Target, a secreted protein: MLGVYKGLAVTLLMAVFCTSAIAEDGISGLAMDEIIGKIYDPSEPVSYEFFREIGLSDFHQVSSSRSLNIAFRSKAFKTRDQYAISFVEFRVPPELDKGVSFMYMELAPGRCYEVSKIKQKFALTPYVLPPNPHAPLADVSKDVFYKTNLGETSVYVKASSKGECLLGLTRSRN

Starting design, a 66-residue helical minibinder: MREFTEEELEIIEEATDEVVRFFKDLGKNLDEDYVRAYTKFYFPMKKKEGLPDEDVLYALLRHYML

Folding the sequences together gives this model.
Amino acid sequence: MLGVYKGLAVTLLMAVFCTSAIAEDGISGLAMDEIIGKIYDPSEPVSYEFFREIGLSDFHQVSSSRSLNIAFRSKAFKTRDQYAISFVEFRVPPELDKGVSFMYMELAPGRCYEVSKIKQKFALTPYVLPPNPHAPLADVSKDVFYKTNLGETSVYVKASSKGECLLGLTRSRN
Amino acid sequence: MREFTEEELEIIEEATDEVVRFFKDLGKNLDEDYVRAYTKFYFPMKKKEGLPDEDVLYALLRHYML
């Protein structure tokens, strides 16, 4: 495409193609440390650009609540350093130009990302969930939770028993 | 507590449905009637604070996260 003078339109097309190619390969261009660092950055609101920077562009709409939000979910992928991600889901207001207000990333079984690596960089406060009356007693999880307050948003860490392995991350408005 | 308007009840039902669907996709079957009751309790608190209606949903998703 040698004659591409109108950089804005071409940039959008090129970004879409590049991100789609990464998504089709199922491997992010970022390592897990880089993804987590972006999720924890209080100066970087979660946005559509954030997801492009982590190599995700092939989202599918999985629900629509026109008065609340619209939910999008990625396909499964692996980070550059081979952590398996089952999906990322994010939610936007019905007016899509207002950015992302909620996101969740779920890790698939596999390589353990040590929560201690997050604790070395960020303040993790133990977070106690209220009892979940919908969980049968036999299904009571031994998962451990942490919270970091970023001001207008917080990041929640879900970890395996004893808090060793990352299971998932949520970032949402307070 | 005052009765909800029809418009508010629609928002409450939408939030309830989204929570139930979200956790069903994670392999958890929540009791819809219990989720609805909790949503009705939480909705007025968010409206009184002047926060957007979707913040009710985010609070519920955080509350039910395992």

The site was a strand surface of the target, bordered by loops. It offered aromatic side chains (Phe87, Phe102, Tyr104, Tyr156) among charged ones (Arg73, Glu89, Arg91, Lys158, Arg173), with Leu68 on one loop and Pro133 and His134 on another. The starting design engaged it mainly through helices 1 and 3. All structures and binding effects here were computed, not measured, and may be mistaken. Each step mutated the baseline, the best design up to that point, and mutations always refer to the binder.

## Step 1

Arg21→Tyr/Tyr58→Asp appeared to impair predicted binding. In the baseline, Arg21 on helix 1 only grazed target Val62, whereas Tyr58 on helix 3 lay against target Arg91, Ser101 and Phe102. The variant could not be placed reliably on the target. Trading a broad aromatic ring for a short carboxylate was the likelier cause, although the two mutations were not separated.

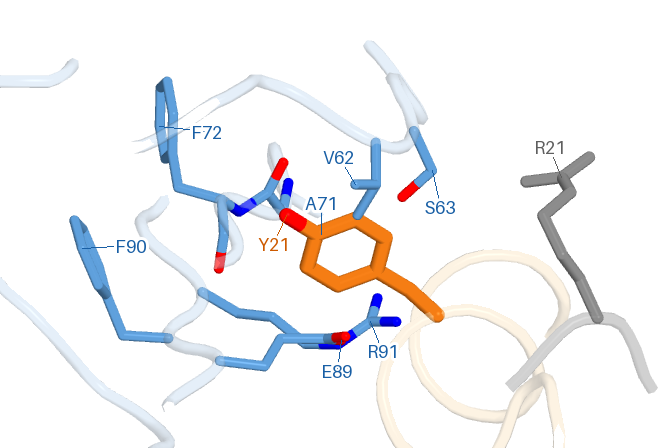
Arg21→Tyr overlaid on the baseline pose near target Val62, Glu89 and Arg91, with the old side chain gray, the new one orange and target residues blue. Here and below, any dashes link polar atoms that lie close in one sampled model; the discussion ignores those that don't recur across predictions.

## Step 2

In the Ile11→Phe/Asp25→Tyr variant, modelled binding was weaker than in the baseline. On helix 1, Ile11 had rested against target Leu68 and Asp25 had formed a salt bridge with target Arg73. Tyrosine cannot supply that charge, and phenylalanine may have been too bulky beside the loop. No dependable complex emerged to distinguish these explanations.

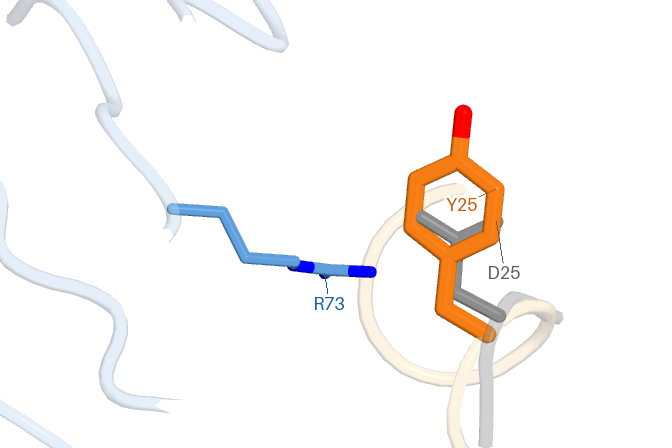
Asp25→Tyr overlaid on the baseline pose beside target Arg73.

## Step 3

Ala15→Ile/Met65→Gln was expected to lower affinity. Ala15 on helix 1 had scarcely reached target Leu68, and Met65, at the end of helix 3, had leaned on target Thr170. The mutations added hydrophobic bulk at the first position and polarity at the second. The variant's pose was uncertain, and the earlier contacts offered no clear reason.

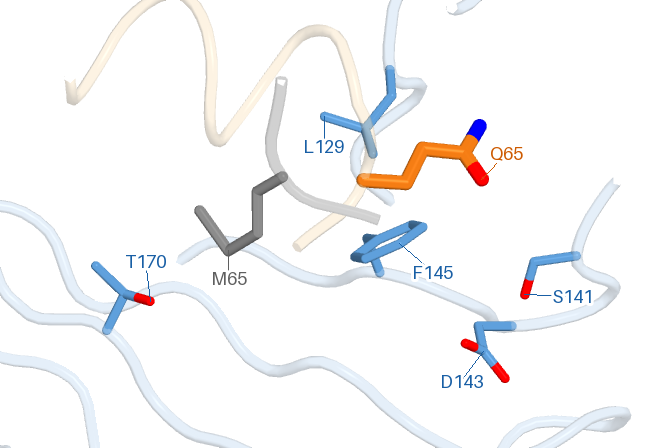
Met65→Gln overlaid on the baseline pose near target Phe145 and Thr170.

## Step 4

With Glu18→Asp/Phe41→Trp/Leu66→Gln, predicted affinity worsened. Glu18 on helix 1 had formed a salt bridge with target Arg91, Phe41 on helix 2 had no persistent target contact, and the terminal Leu66 had hydrogen-bonded to target Lys158 through its backbone. No binding mode was resolved. Aspartate keeps the charge but is one methylene shorter, so it may have fallen short of Arg91.

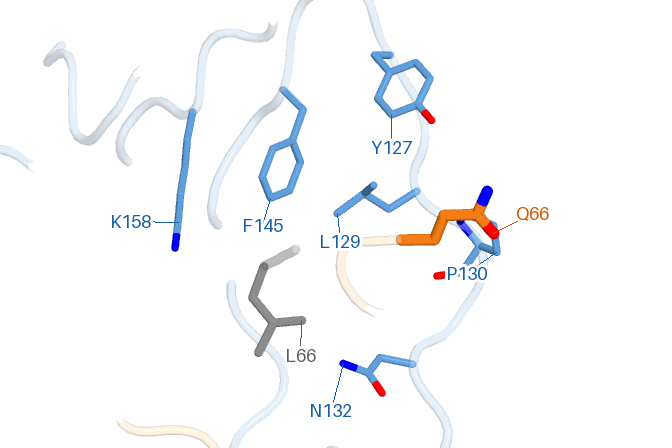
Leu66→Gln overlaid on the baseline pose near target Leu129, Phe145 and Lys158.

## Step 5

Ala15→Ile/Asp53→Asn/Met65→Gln appeared to weaken predicted binding. This repeated step 3 and also neutralized Asp53, a helix 3 residue in marginal contact with target Leu68. The pose again remained undefined, so removing that charge did not rescue the pair. The starting design was still the baseline.

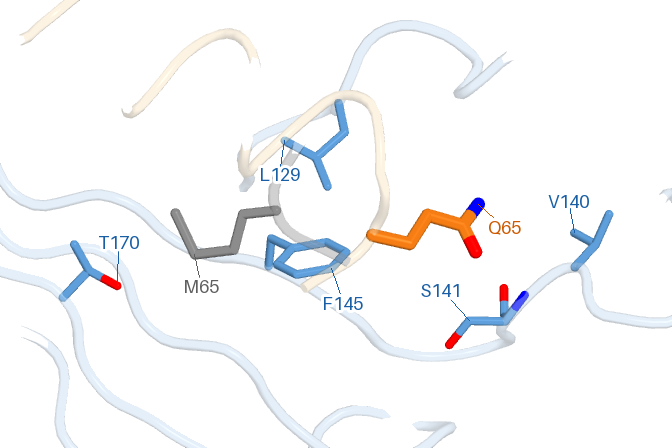
Met65→Gln overlaid on the baseline pose near target Leu129, Ser141 and Thr170.

## Step 6

In the Arg62→Ile/Met65→Gln variant, modelled binding was far stronger than in the baseline. Arg62 on helix 3 had lain against target Tyr156 and hydrogen-bonded to target Ser172 and the backbone of Arg173. Ile62 kept only the Tyr156 contact. Gln65 reached target Tyr104 and Phe145 and formed a hydrogen bond with Thr170, against which methionine had simply rested.

A compact hydrophobic residue may suit Tyr156 better than a long cation close to target Lys158 and Arg173, even at the cost of hydrogen bonds. Because Gln65 had also been present in steps 3 and 5, any benefit from it probably depended on its context. Both mutations were carried forward.

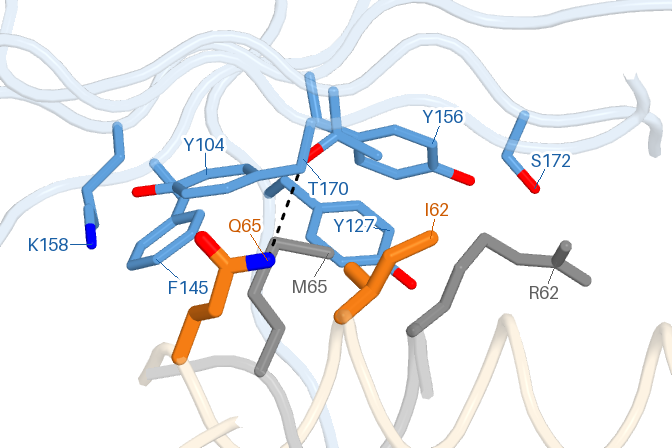
Arg62→Ile/Met65→Gln with target Tyr104, Phe145, Tyr156 and Thr170.

## Step 7

Tyr38→Phe/His63→Asp was expected to lower affinity sharply. Tyr38 on helix 2 had contacted target Pro133, and His63 on helix 3 had skimmed the same loop from Leu129 to Asn132. The variant had no reliable pose. Losing the hydroxyl or placing a charge beside this proline-rich loop could each have been costly, but such light contacts did not explain the size of the drop.

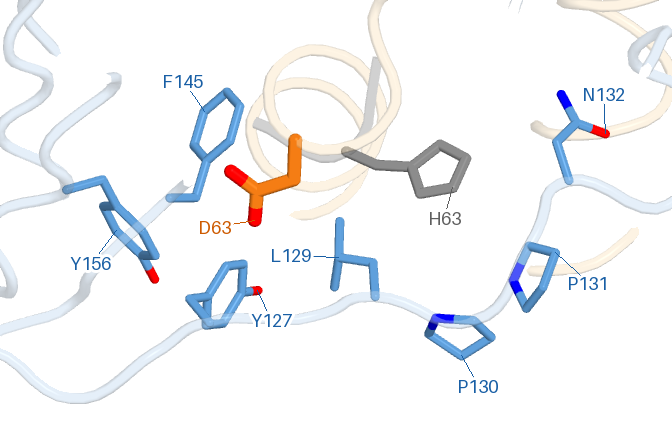
His63→Asp overlaid on the baseline pose beside target Leu129, Pro130, Pro131 and Asn132.

## Step 8

With Glu18→Met/Leu66→Asn, predicted affinity fell steeply. In this baseline, Glu18 both hydrogen-bonded to target Ser63 and paired with Arg91, while Leu66 sat against target Leu129 and Phe145. Methionine could replace neither polar interaction, and asparagine offered little surface to the hydrophobic pair. Either loss might account for the poorly defined complex.

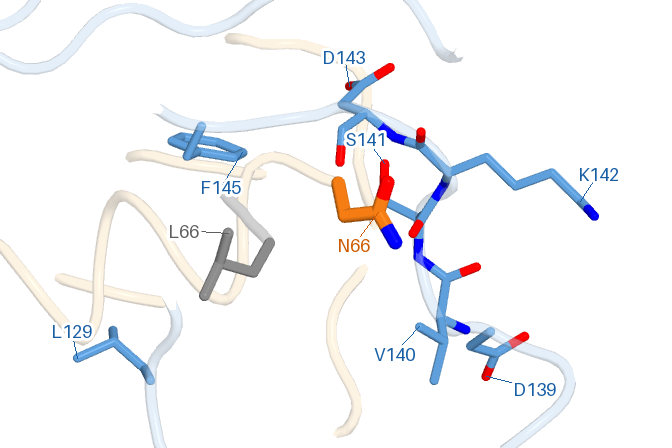
Leu66→Asn overlaid on the baseline pose near target Leu129, Ser141 and Phe145.

## Step 9

Ala15→Ile/Phe41→Trp/Leu66→Gln appeared to improve predicted binding. Ile15 packed against target Leu68, which alanine had hardly reached, although binder Leu57 lost its own packing there. Trp41 met target Pro133, where phenylalanine had made no lasting contact. Gln66 preserved the contacts with target Leu129 and Phe145.

The larger side chains plausibly filled space at the edges of the interface, though no single mutation could be credited. All three had occurred in weaker variants of the starting design, so those results had not ruled them out individually. This variant became the baseline.

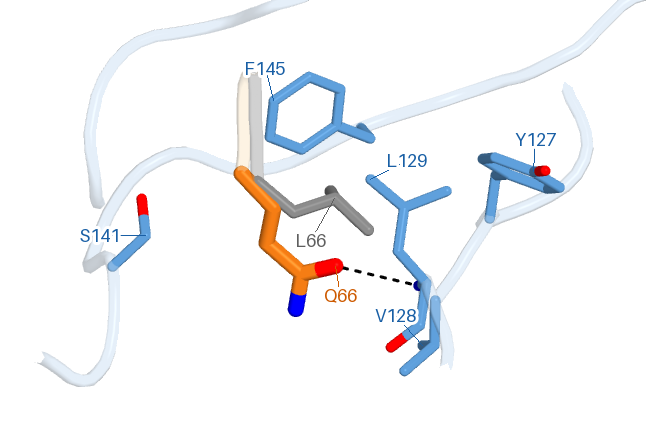
Leu66→Gln with target Tyr127, Leu129 and Phe145.

## Step 10

In the Ala37→Ile/Tyr38→Ser variant, modelled binding was much weaker than in the baseline. These helix 2 neighbors had supported one target loop, Ala37 against His134 and Tyr38 against Asn132 and Pro133. No trustworthy pose was obtained. Isoleucine may have crowded the histidine, while serine removed a ring well suited to stacking on proline.

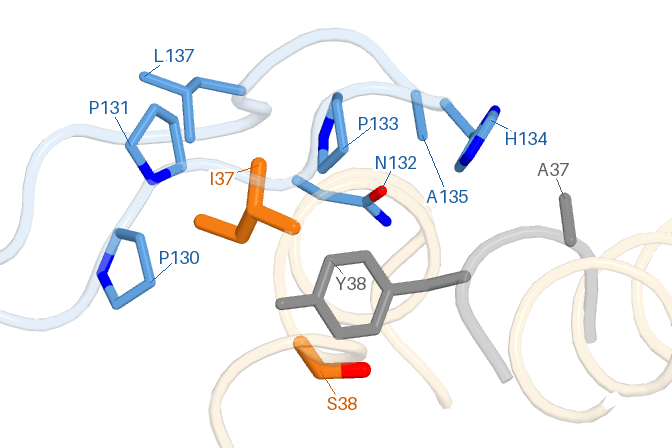
Ala37→Ile/Tyr38→Ser overlaid on the baseline pose beside target Asn132, Pro133 and His134.

## Step 11

Leu26→Phe/Asp53→Glu/Gln66→Glu was expected to reduce affinity greatly. Leu26 on helix 1 had fitted against target Phe87, Tyr104 and Glu106, Asp53 had brushed target Ser67 and Leu68, and Gln66 had covered target Leu129 and Phe145. The variant could not be positioned with confidence. A rigid ring may not have fitted at position 26, and Glu66 would have brought extra charge to a hydrophobic patch.

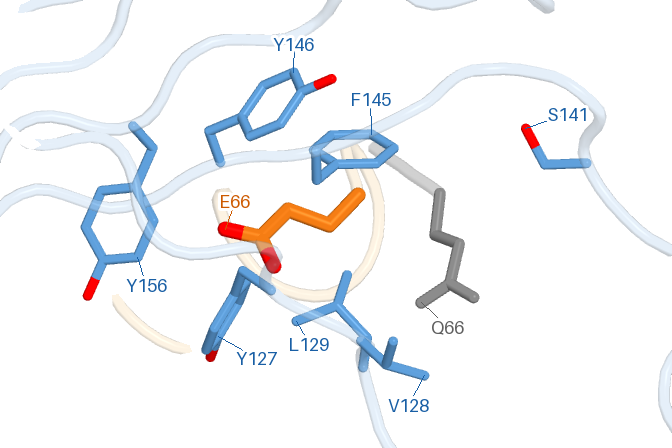
Gln66→Glu overlaid on the baseline pose near target Leu129 and Phe145.

## Step 12

With Phe22→Ile/Glu54→Asp/Leu61→Ala, predicted affinity worsened markedly. Phe22 on helix 1 had lain across target Glu89 and Tyr104. On helix 3, Leu61 had contacted target Arg91 and Phe102, and Glu54 had touched Leu68 and paired with Arg173. All three side chains became smaller, and no clear pose remained. Thinning the central hydrophobic packing at positions 22 and 61 was a plausible cause.

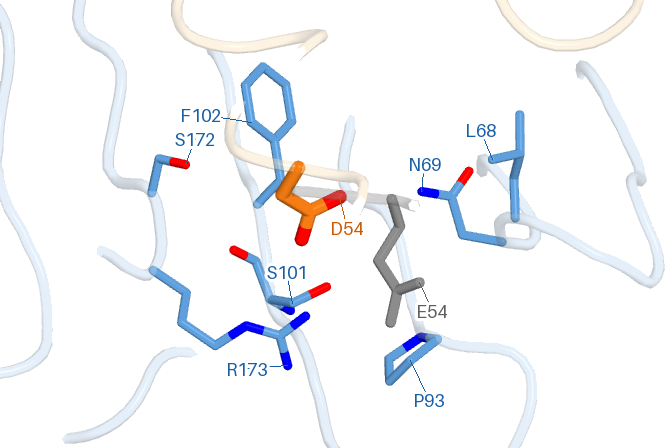
Glu54→Asp overlaid on the baseline pose near target Leu68, Asn69 and Arg173.

## Step 13

Glu18→Pro/Leu57→Phe/His63→Gln appeared to impair predicted binding severely. Leu57 had made only glancing contact with target Leu68, Asn69 and Arg91, as had His63 with target Leu129 and Pro130. The variant's placement was uncertain. Proline was the leading suspect, since it removed the groups by which Glu18 engaged target Ser63 and Arg91 and could also distort helix 1.

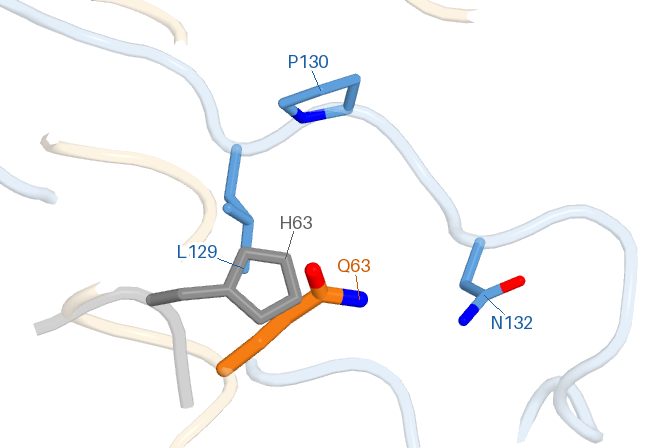
His63→Gln with target Leu129, Pro130 and Asn132.

## Step 14

In the Ile11→Gln/Glu18→Gln/Gln65→Thr variant, modelled binding was far weaker than in the baseline, and the pose was unresolved. Ile11 had been only loosely in contact with target Ser67 and Leu68. Gln18 kept the length of glutamate but lacked the charge to pair with target Arg91. Thr65 was probably too short to span target Tyr104, Phe145 and Thr170. Every replacement of Glu18 so far had accompanied a predicted loss, though none was made alone.

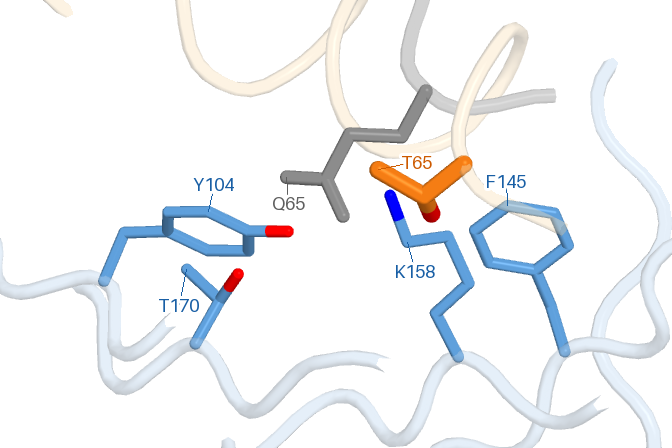
Gln65→Thr overlaid on the baseline pose near target Tyr104, Phe145 and Thr170.

## Step 15

Asp53→Asn/Glu54→Asp was expected to raise affinity. Position 53 remained peripheral, with Asn53 just reaching target Leu68. Asp54 gave up glutamate's salt bridge with target Arg173, but kept the Leu68 contact and settled against Asn69, hydrogen-bonding to its backbone. Binder Asp55 and Tyr58 gained packing against target Arg173, and Leu57 against Arg91. In exchange, Glu18 lost its hydrogen bond to target Ser63, and Leu61 its packing on Arg91.

The shorter acid may have let helix 3 seat more closely against the loop, although the effect of Asn53 was not separable. The result also suggested that the loss in step 12 had come from positions 22 or 61. Both mutations were retained.

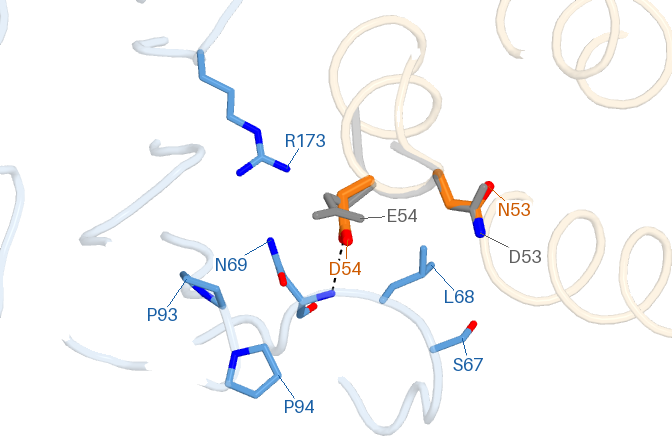
Asp53→Asn/Glu54→Asp with target Leu68, Asn69 and Arg173.

## Step 16

With Phe23→Gln/Leu26→Ile, predicted affinity dropped sharply and no pose was well supported. Phe23 on helix 1 had no consistent target contact, so a polar replacement may instead have disturbed the binder's own core. Isoleucine branches closer to the backbone than leucine and may have fitted poorly against target Phe87, Tyr104 and Glu106. Together with step 11, this hinted that shape mattered at position 26 as well as hydrophobicity.

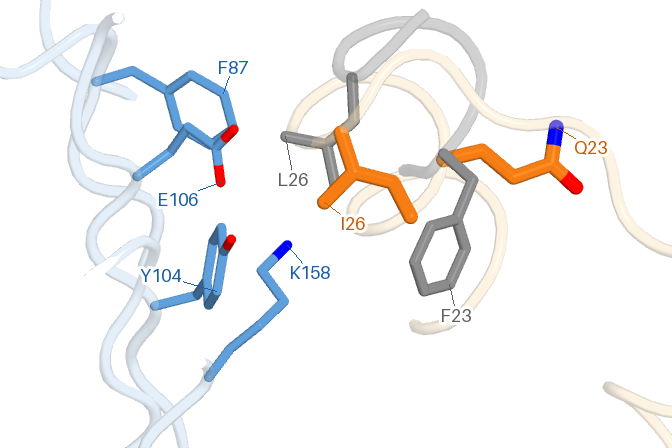
Phe23→Gln/Leu26→Ile overlaid on the baseline pose near target Phe87, Tyr104 and Glu106.

## Step 17

Ile11→His/Asp55→Tyr appeared to weaken predicted binding substantially. Ile11 had only grazed target Ser67, whereas Asp55 on helix 3 had packed against target Arg173 and formed a salt bridge with it. The variant lacked a dependable pose. With Asp54 turned toward target Asn69, tyrosine removed the remaining salt bridge to Arg173, the likelier of the two liabilities.

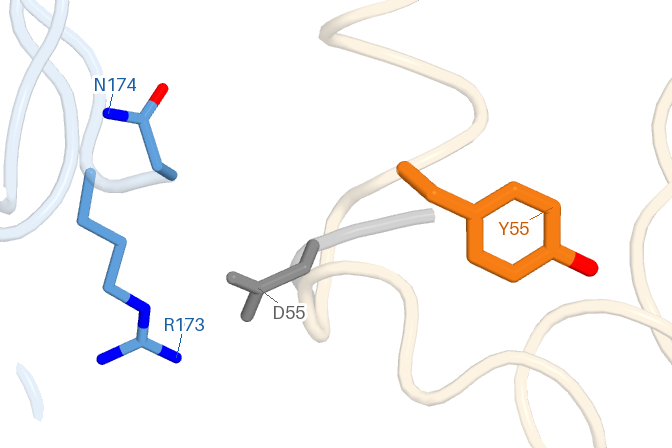
Asp55→Tyr overlaid on the baseline pose beside target Arg173 and Asn174.

## Step 18

In the Glu14→Met/Phe22→His/Asp55→Asn variant, modelled binding was much weaker than in the baseline. Glu14 on helix 1 had hydrogen-bonded to target Ser65 and Ser67, a role methionine fills poorly. His22 offered target Glu89 and Tyr104 a smaller, more polar ring, and Asn55 lacked the charge to pair with target Arg173. The complex was ill defined, and any of these changes could have contributed.

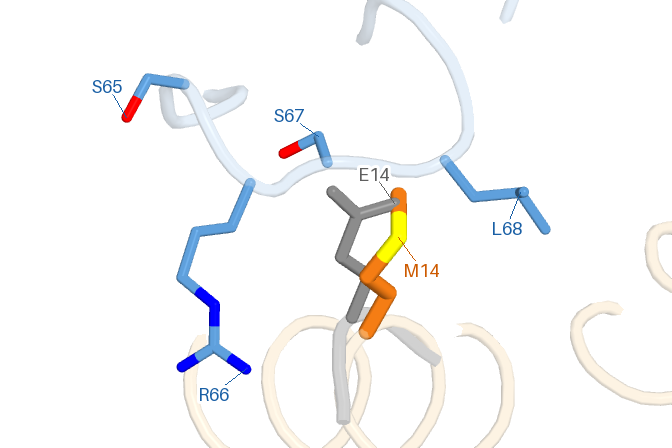
Glu14→Met with target Ser65, Arg66, Ser67 and Leu68.

## Final design and preferences of the site

The best design was that of step 15: MREFTEEELEIIEEITDEVVRFFKDLGKNLDEDYVRAYTKWYFPMKKKEGLPNDDVLYALLIHYQQ

It carried Ala15→Ile/Phe41→Trp/Asp53→Asn/Glu54→Asp/Arg62→Ile/Met65→Gln/Leu66→Gln, had a confidently modelled interface and was predicted to bind far better than the starting design.

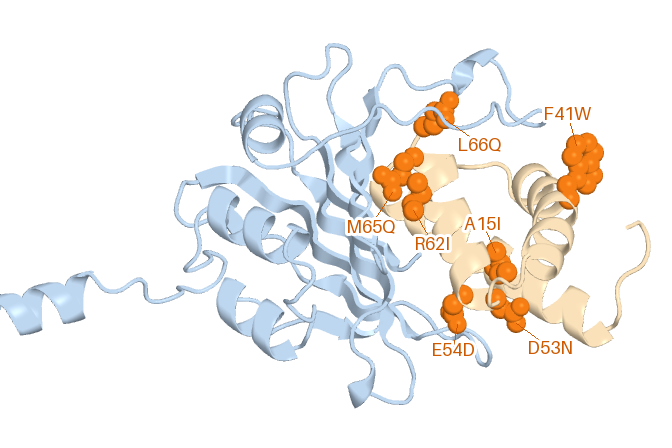
The final complex, with the target pale blue, the binder pale orange and side chains that differ from the start as orange spheres.

The predictions favored a hydrophobic center on the target's strands: binder Phe22 against Tyr104, Leu26 against Phe87, Tyr58 and Leu61 against Phe102, and Ile62 against Tyr156. Around it they favored acids facing the target's arginines, with Glu18 paired to Arg91, Asp25 to Arg73 and Asp55 to Arg173. At the binder's C-terminus, long neutral amides combined packing on target Phe145 with hydrogen bonds, Gln65 to Thr170 and Gln66 to the Leu129 backbone.

One target loop was held by Ile15 at Leu68, Glu14 at Ser65 and Ser67, and the short Asp54 at Asn69. The loop from Asn132 to Pro136 was met by binder Tyr34, Tyr38 and Tyr64. The Trp41 contact was not evident in the final model.

The predictions disfavored variants that removed the arginine-pairing charges at 18, 25 or 55, shortened Glu18, shrank the side chains at 22, 38, 58, 61 or 65, reshaped Leu26, or put an acid at 63 or 66. Because every step changed several residues, these preferences were inferred from combinations, and some mutations from weaker variants proved acceptable in a different context.